Nanobody design against a DUF2703 domain-containing protein from Chloroflexota

Target sequence: MEVTMVLTELGKKYHDDIRKLLRESLAEAGLPDQPVEETMIRNDEEALPTKCLGSPTIRIDGFDVEYMEREPDERSAGVRYFNTMAGWKPIPEKGMLVRALQRAKERDQGK

Starting nanobody, numbered sequentially along the chain: DVQLQASGGGSVQAGGSLRLSCVASQNLNNFANMGWYRQVPGSQRERVALIQPEDTYYAGSVEGRFTISRDNAKNSIYLQMNNLKPEDSAVYYCRAGNYDAYWGQGTQVTVSS

Predicted complex (target, then binder):
């Protein structure tokens, strides 16, 4: 399993909360020691090669945790907002991350 | 379907001010990302200002001179442009969307020396 995260300088004030949420989600999914490959970008030119959708862009085995195979083409070095039960937030819900991790575990087990 | 209508461009002398307006066909709370971009012929569009639920960002070239704001009751965002310079001359576009962008038709801003 490969877990990657692209963060942006514009989203800097949310980074610690995002990192904490991802670690908690990994632990809840039974993957407390799973490495996360983090990349920091500063501008829209860097968003293209990193395929950044804004901060955070979290992928598991190359698939975005929200869009999966239906990922949009637009790239951004800005802040990414997620539609949560509490409205638009710059941090995803834990449930989204845990479900994405559980699906990836099941694929690795050949189910 | 999202439609954006940009207006408020015009001609002004350097040091002057203009206020751009953009009216959306939907409630602004449907968008996490709204902003203003500008383009001169032969160049790529440049992000000028971005407004999000809890964040506002400006290009370094306009910081301290330009202010983005929103009015949910009017489904509108605004760009107040103060202390305008000839290099601010461009077609200005409003943008809304989370991942897929919706663009307004441009409004011309011309700043003469």
């Amino acid at each position: 399993m490969e877990v990657t995260m692209v963060l942006t300088e514009l989203g800097k004030k949310y980074h610690d909360d995002i990192r904490k949420l991802l670690r908690e989600s990994l632990a809840e999914a039974g993957l407390p020691d799973q490495p996360v490959e983090e990349t920091m970008i500063r501008n829209d030119e860097e968003a293209l090669p990193t395929k950044c959708l804004g901060s955070p862009t979290i992928r598991i085995d190359g698939f975005d945790v929200e869009y999966m195979e239906r990922e949009p083409d637009e790239r951004s070095a800005g802040v990414r907002y997620f539609n949560t039960m509490a409205g638009w937030k710059p941090i995803p819900e834990k449930g989204m991350l845990v479900r994405a991790l559980q699906r990836a575990k099941e694929r690795d087990q050949g189910k | 379907d999202v439609q954006l209508q940009a207006s408020g461009g015009g001609s002004v002398q350097a040091g002057g001010s203009l206020r751009l307006s953009c009216v959306a066909s939907q409630n602004l709370n449907n968008f996490a990302n709204m902003g203003w971009y500008r383009q001169v012929p032969g160049s790529q569009r440049e992000r000028v200002a971005l407004i999000q639920p809890e964040d506002t960002y400006y290009a370094g070239s306009v910081e301290g001179r330009f202010t983005i704001s929103r009015d949910n009751a009017k489904n509108s965002i605004y760009l107040q442009m103060n202390n305008l310079k000839p290099e601010d001359s461009a077609v200005y576009y409003c943008r809304a969307g989370n991942y897929d962008a919706y663009w307004g038709q441009g409004t011309q801003v011309t700043v003469s020396s």

Nothing was measured at the bench; all structures and effects on binding are computational predictions.

1. Incorporating F31G was predicted to reduce affinity sharply. Phe31, in the binder's CDR1, only grazed the target's Trp88, yet with glycine the complex could not be modelled reliably. So light a contact hardly explains the loss, and the ring may instead have supported the loop's shape.

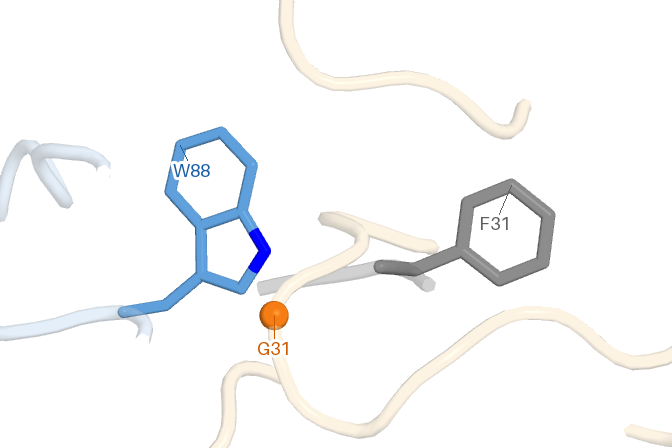
The F31G swap near target Trp88, with the old side chain in gray, the new one in orange and target residues in blue. Here and below, any dashes link polar atoms that lie close in one sampled model; the text counts only contacts that most of the models share.

2. P53I was computed to be very unfavorable for binding. Pro53 in CDR2 lay against the target's Tyr81, and the isoleucine mutant had no convincing placement. Isoleucine is also nonpolar, so the missing property was probably proline's compact ring or its restraint on the backbone.

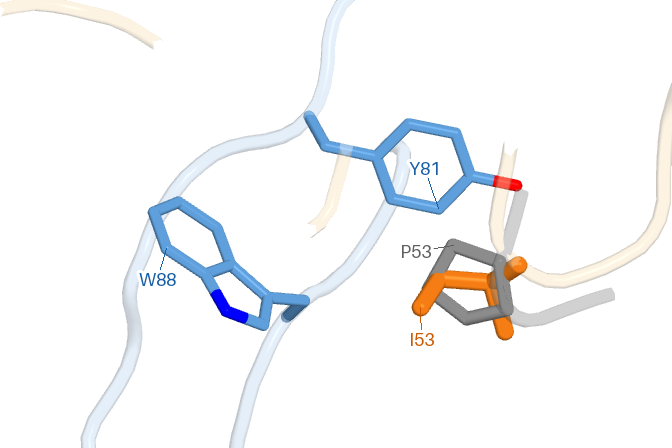
The P53I swap beside target Tyr81 and Trp88.

3. Predicted binding under P53V was impaired, though less severely. Valine is closer to proline in size, but it too left the docking uncertain where Pro53 had met target Tyr81. A small hydrophobic group alone did not seem to be enough.

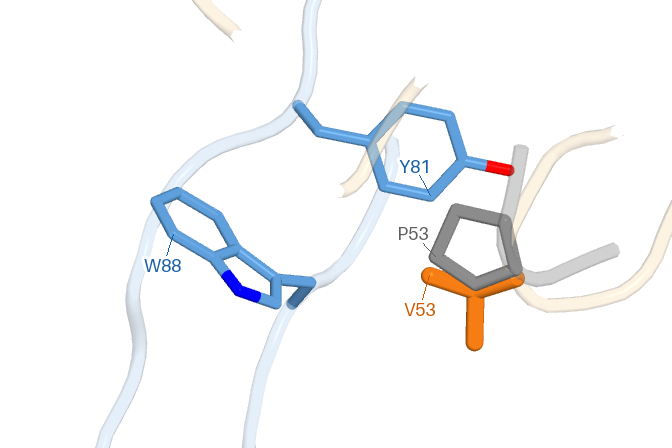
The P53V swap, with target Tyr81 and Trp88.

4. Incorporating Q52D cut the expected affinity steeply. Gln52 in CDR2 hydrogen-bonded to the backbone of target Val79 and rested on Tyr81; with aspartate, no dependable complex emerged. A shorter, charged side chain that cannot donate a hydrogen bond was probably a poor match for this loop of the target.

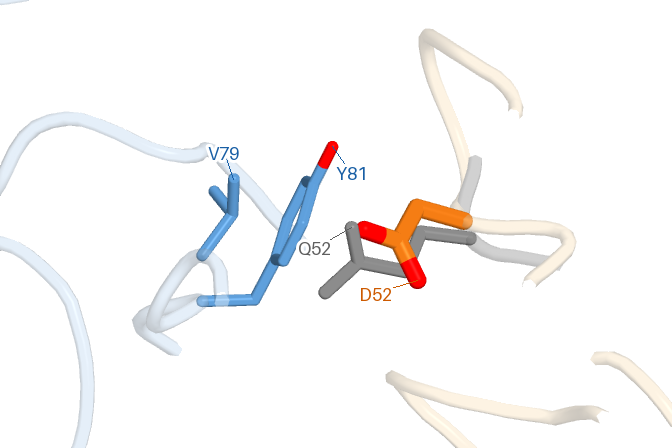
The Q52D swap beside target Val79 and Tyr81.

5. N30D with Y99S was roughly neutral for predicted binding. In CDR1, Asp30 brushed the target's Trp88 just as Asn30 had. In CDR3, Ser99 still lay against target Tyr67 and Pro72, suggesting that the tyrosine ring was dispensable, although the paired swaps could have offset each other.

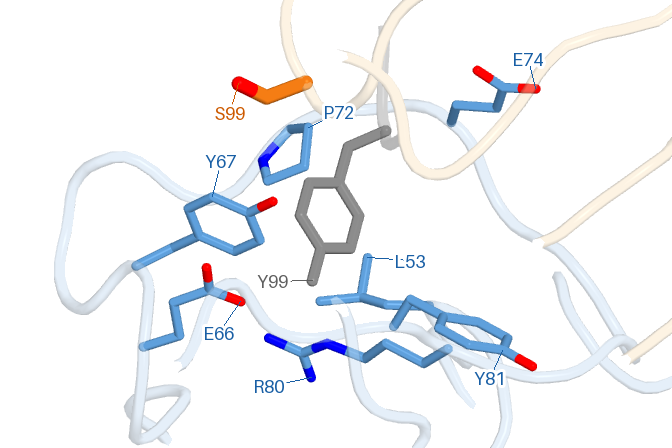
The Y99S swap among target Leu53, Tyr67, Pro72 and their neighbors.

6. Modelled binding under Y99F was essentially preserved. Phenylalanine kept the packing on target Tyr67 and Pro72, so the tyrosine hydroxyl apparently added little. The binder's Glu54 picked up a hydrogen bond to target Tyr14, without clear benefit.

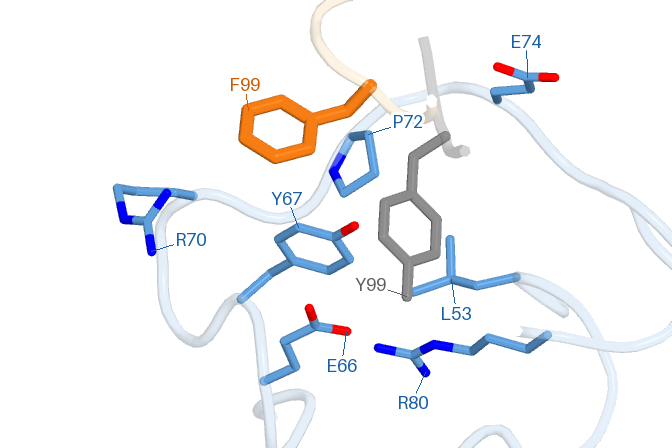
The Y99F swap, with target residues including Tyr67 and Pro72.

7. Incorporating E54G and Y57K together was predicted to lower affinity drastically. In CDR2, Glu54 had lightly touched the target's Lys13, Tyr14 and Tyr81, while Tyr57 leaned on Leu10. The mutant could not be placed with confidence. A looser loop, lost aromatic packing or a more positive surface near Lys13 could each have contributed, and the swaps were not separated.

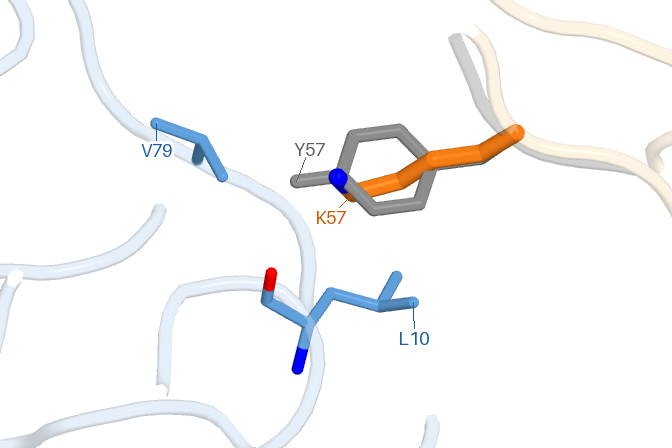
The Y57K swap near target Leu10 and Val79, with the mutant laid onto the earlier design's pose.

8. Y99V was favorable for computed binding, and this mutant became the parent sequence. Valine kept the contacts with target Tyr67 and Pro72 and added Leu53, while the binder's Asp100 settled against Pro72. A compact, branched hydrophobe probably fitted this nonpolar patch better than an aromatic ring or serine. The bond from binder Glu54 to target Tyr14 also appeared, but it had brought no clear gain with phenylalanine.

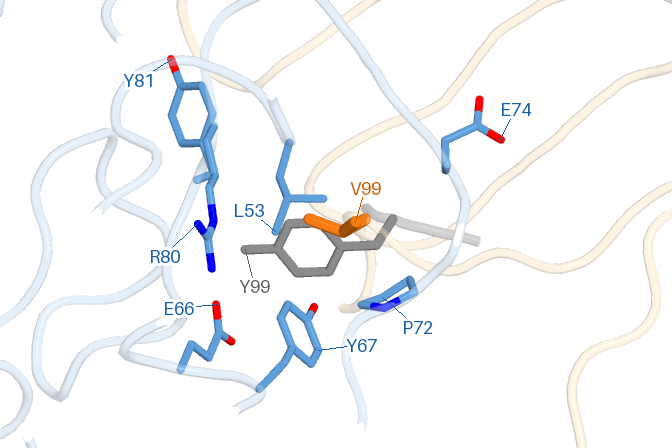
The Y99V swap among target Leu53, Tyr67, Pro72 and nearby residues.

9. Expected binding under N33R was weakened relative to the new parent sequence. Asn33 in CDR1 had only skimmed target Val79, whereas arginine formed a salt bridge with Glu74. The binder's framework residues Tyr37 and Arg47 also engaged Glu74, and Arg47 bonded to the backbone of target Arg75. However, binder Ala32 left Tyr81, and Asp55 lost its links to Lys13 and Tyr14. The new charge pairing seemed to come at too high a price elsewhere.

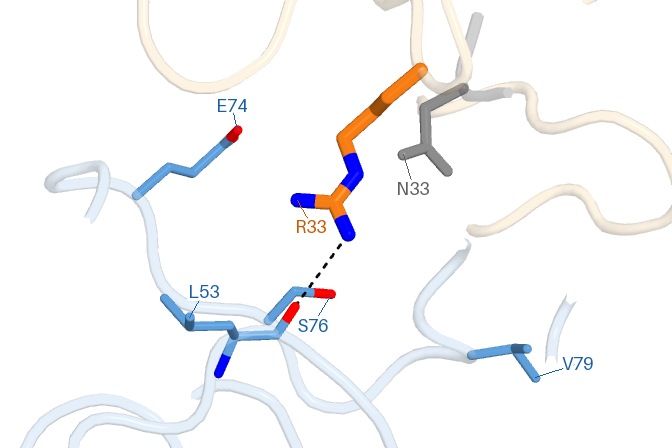
The N33R swap, with target Leu53, Glu74, Ser76 and Val79.

10. Incorporating R95W reduced the predicted affinity. Arg95, at the base of CDR3, formed a salt bridge with the target's Glu74, while tryptophan made no lasting contact with the target. Aromatic bulk apparently could not stand in for a positive charge facing this carboxylate.

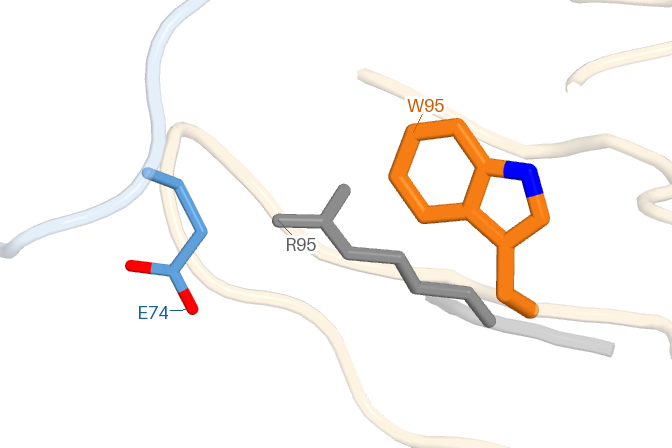
The R95W swap near target Glu74.

11. P53I with D55Q was computed to be unfavorable for binding. Here Ile53 did rest on target Tyr81. In place of CDR2's Asp55, glutamine kept the hydrogen bond to Tyr81 and touched Leu10, but gave up the salt bridge to Lys13 and the bond to Tyr14. The binder's Glu54 also lost a backbone bond to Tyr81, and Asp100 left Pro72. Since P53I alone had been harmful against the earlier parent sequence, the decline could not be pinned on the lost charge.

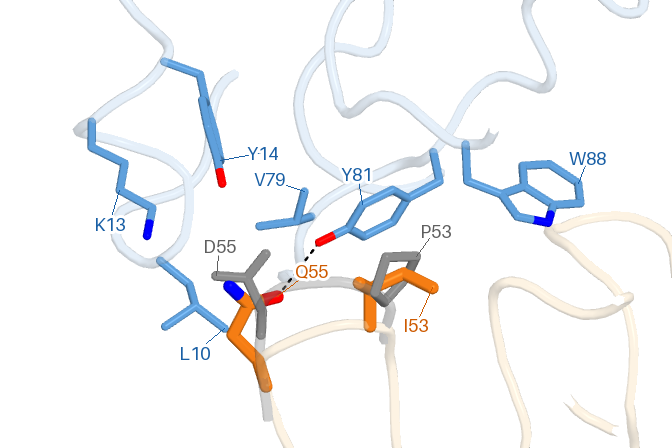
The D55Q and P53I swaps, with target Leu10, Lys13, Tyr14, Val79, Tyr81 and Trp88.

12. Predicted binding under D55G was about unchanged. Glycine gave up the aspartate's bonds to target Lys13, Tyr14 and Tyr81 and merely grazed Leu10. The binder shifted, and its Glu54 came against Tyr14 and Val79 and hydrogen-bonded to Tyr81, while Asn29 and Ala32 left Trp88 and Gln52 came off Tyr81. The neighboring glutamate may have compensated for the missing aspartate.

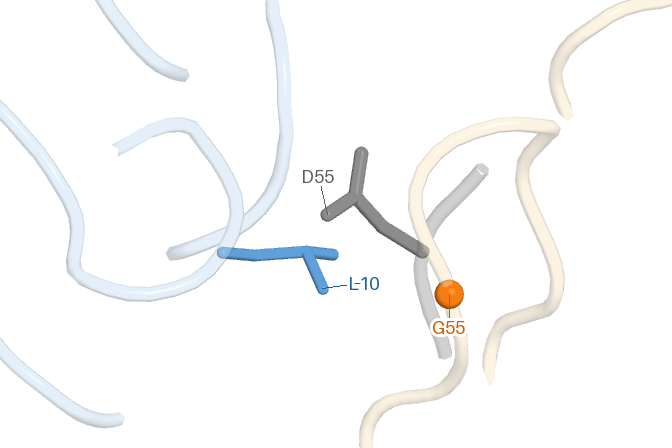
The D55G swap near target Leu10, with the old binder laid onto the new pose.

13. Incorporating A32M was expected to reduce affinity severely. Ala32 in CDR1 sat against the target's Tyr81 and Trp88, and methionine left no credible docked arrangement. Although methionine often suits aromatic surfaces, its long, flexible chain may have been the wrong shape here.

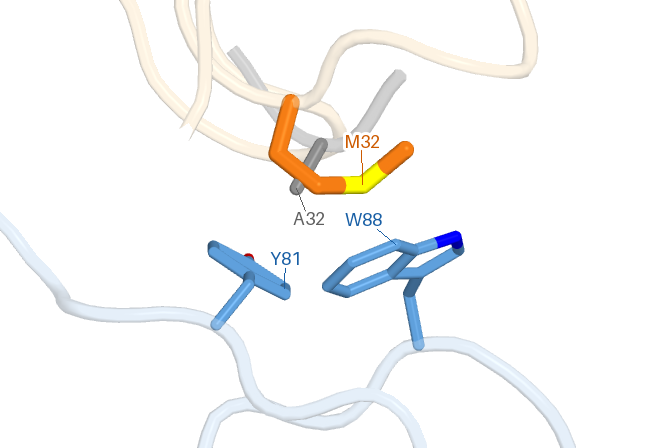
The A32M swap beside target Tyr81 and Trp88.

14. R95G was strongly unfavorable for modelled binding. It removed the salt bridge to target Glu74, and the binder no longer docked reliably. Glycine fared worse than tryptophan, perhaps because it also loosened the base of CDR3.

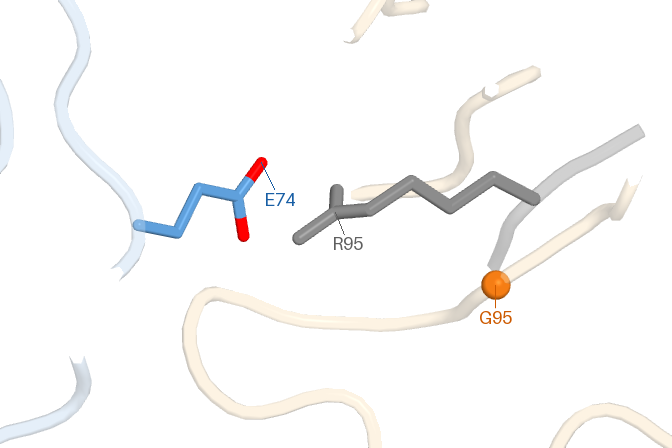
The R95G swap, with target Glu74.

15. Computed binding under P53T was badly impaired. Threonine put a polar group where proline had met the target's Tyr81 ring, and no trustworthy complex resulted. As nonpolar replacements had also done poorly, losing the proline was the likelier cause.

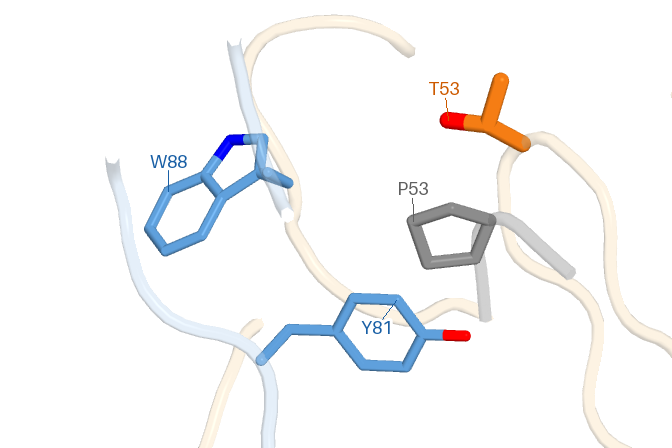
The P53T swap near target Tyr81 and Trp88.

16. Incorporating A32I was predicted to boost affinity greatly, and the swap joined Y99V in the parent sequence. Isoleucine contacted target Tyr81 and Trp88 as alanine had, presumably covering more of the rings with a shorter, stiffer chain than methionine. The binder also repositioned: Glu54 formed a salt bridge with target Lys13, Asp55 met Leu10, and Tyr57 met Asn43. Backbone bonds from binder Asn29 to Trp88 and from Glu54 to Tyr81 disappeared, as did the bond between Asp55 and Tyr14. The gain may therefore have reflected the new fit as a whole.

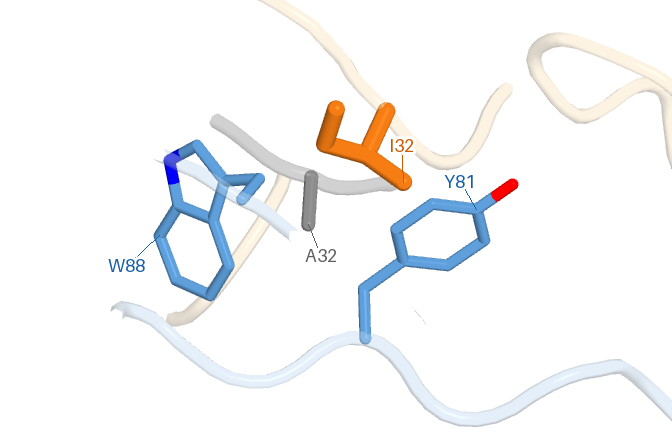
The A32I swap beside target Tyr81 and Trp88.

17. D55E with A101S was favorable for predicted binding, and both swaps were carried forward. Asp55 had touched target Leu10 and paired with Lys13. The longer glutamate dropped that salt bridge but kept Leu10, added Val79 and hydrogen-bonded to Tyr14 and Tyr81. Position 101 in CDR3 made no persistent target contact as alanine or serine. The contacts pointed to glutamate's extra reach, but neither swap was tried alone.

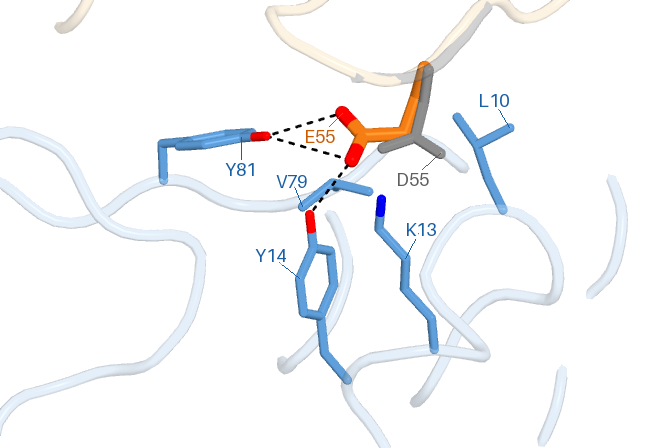
The D55E swap among target Leu10, Lys13, Tyr14, Val79 and Tyr81.

18. Expected binding under P53M was heavily impaired. Proline's contact with target Tyr81 again gave way to an uncertain placement. An unbranched side chain served no better than the branched ones, consistent with proline setting the shape of CDR2.

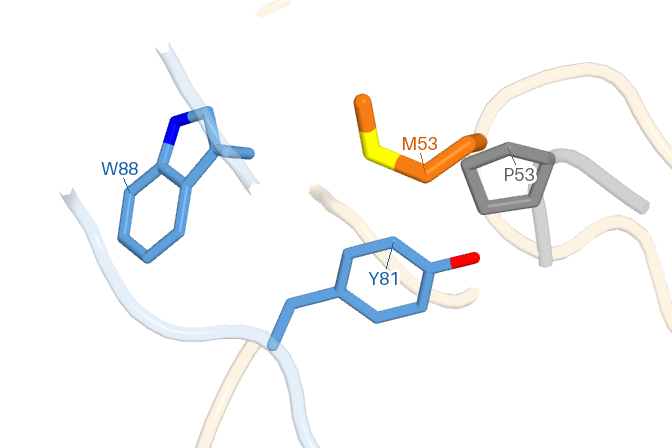
The P53M swap, with target Tyr81 and Trp88.

The best design was mutant 17, carrying A32I, D55E, Y99V and A101S. It was predicted to bind far better than the starting nanobody, and its interface was modelled with confidence.

Final sequence: DVQLQASGGGSVQAGGSLRLSCVASQNLNNFINMGWYRQVPGSQRERVALIQPEETYYAGSVEGRFTISRDNAKNSIYLQMNNLKPEDSAVYYCRAGNVDSYWGQGTQVTVSS

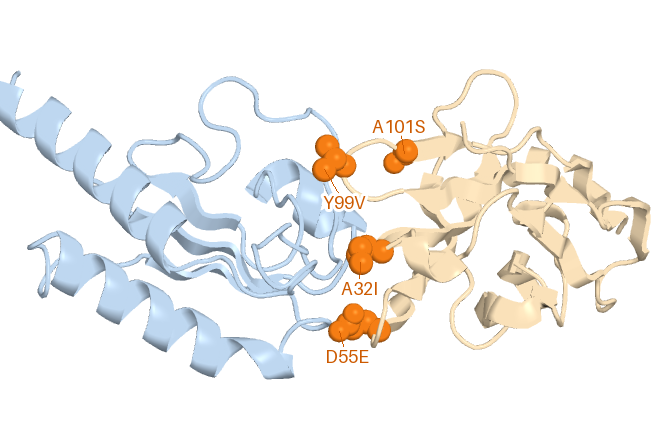
The final complex, with the target in pale blue, the binder in pale orange and side chains that differ from the start as orange spheres.

The predictions favored a binder built around the target's Val79, Tyr81 and Trp88. Binder position 32 called for a branched hydrophobe, isoleucine, against the aromatic rings. Pro53 also covered Tyr81, Gln52 bonded to the Val79 backbone, and Asn98 rested on Trp88.

Around this core, the models favored complementary polar groups. Binder Glu54 paired with target Lys13, and Glu55 reached Tyr14 and Tyr81, although an acid at 55 had not been essential. Binder Arg95 and Tyr37 met target Glu74, Arg47 engaged Asp44 and Ser76, and Tyr57 lay against Asn43 and Asp44. Valine was preferred at binder position 99, though it was not among the main contacts of the final complex.

In the binder, the predictions argued against replacing Pro53 or Arg95, and against glycine at 31, methionine at 32, arginine at 33, aspartate at 52, or E54G combined with Y57K.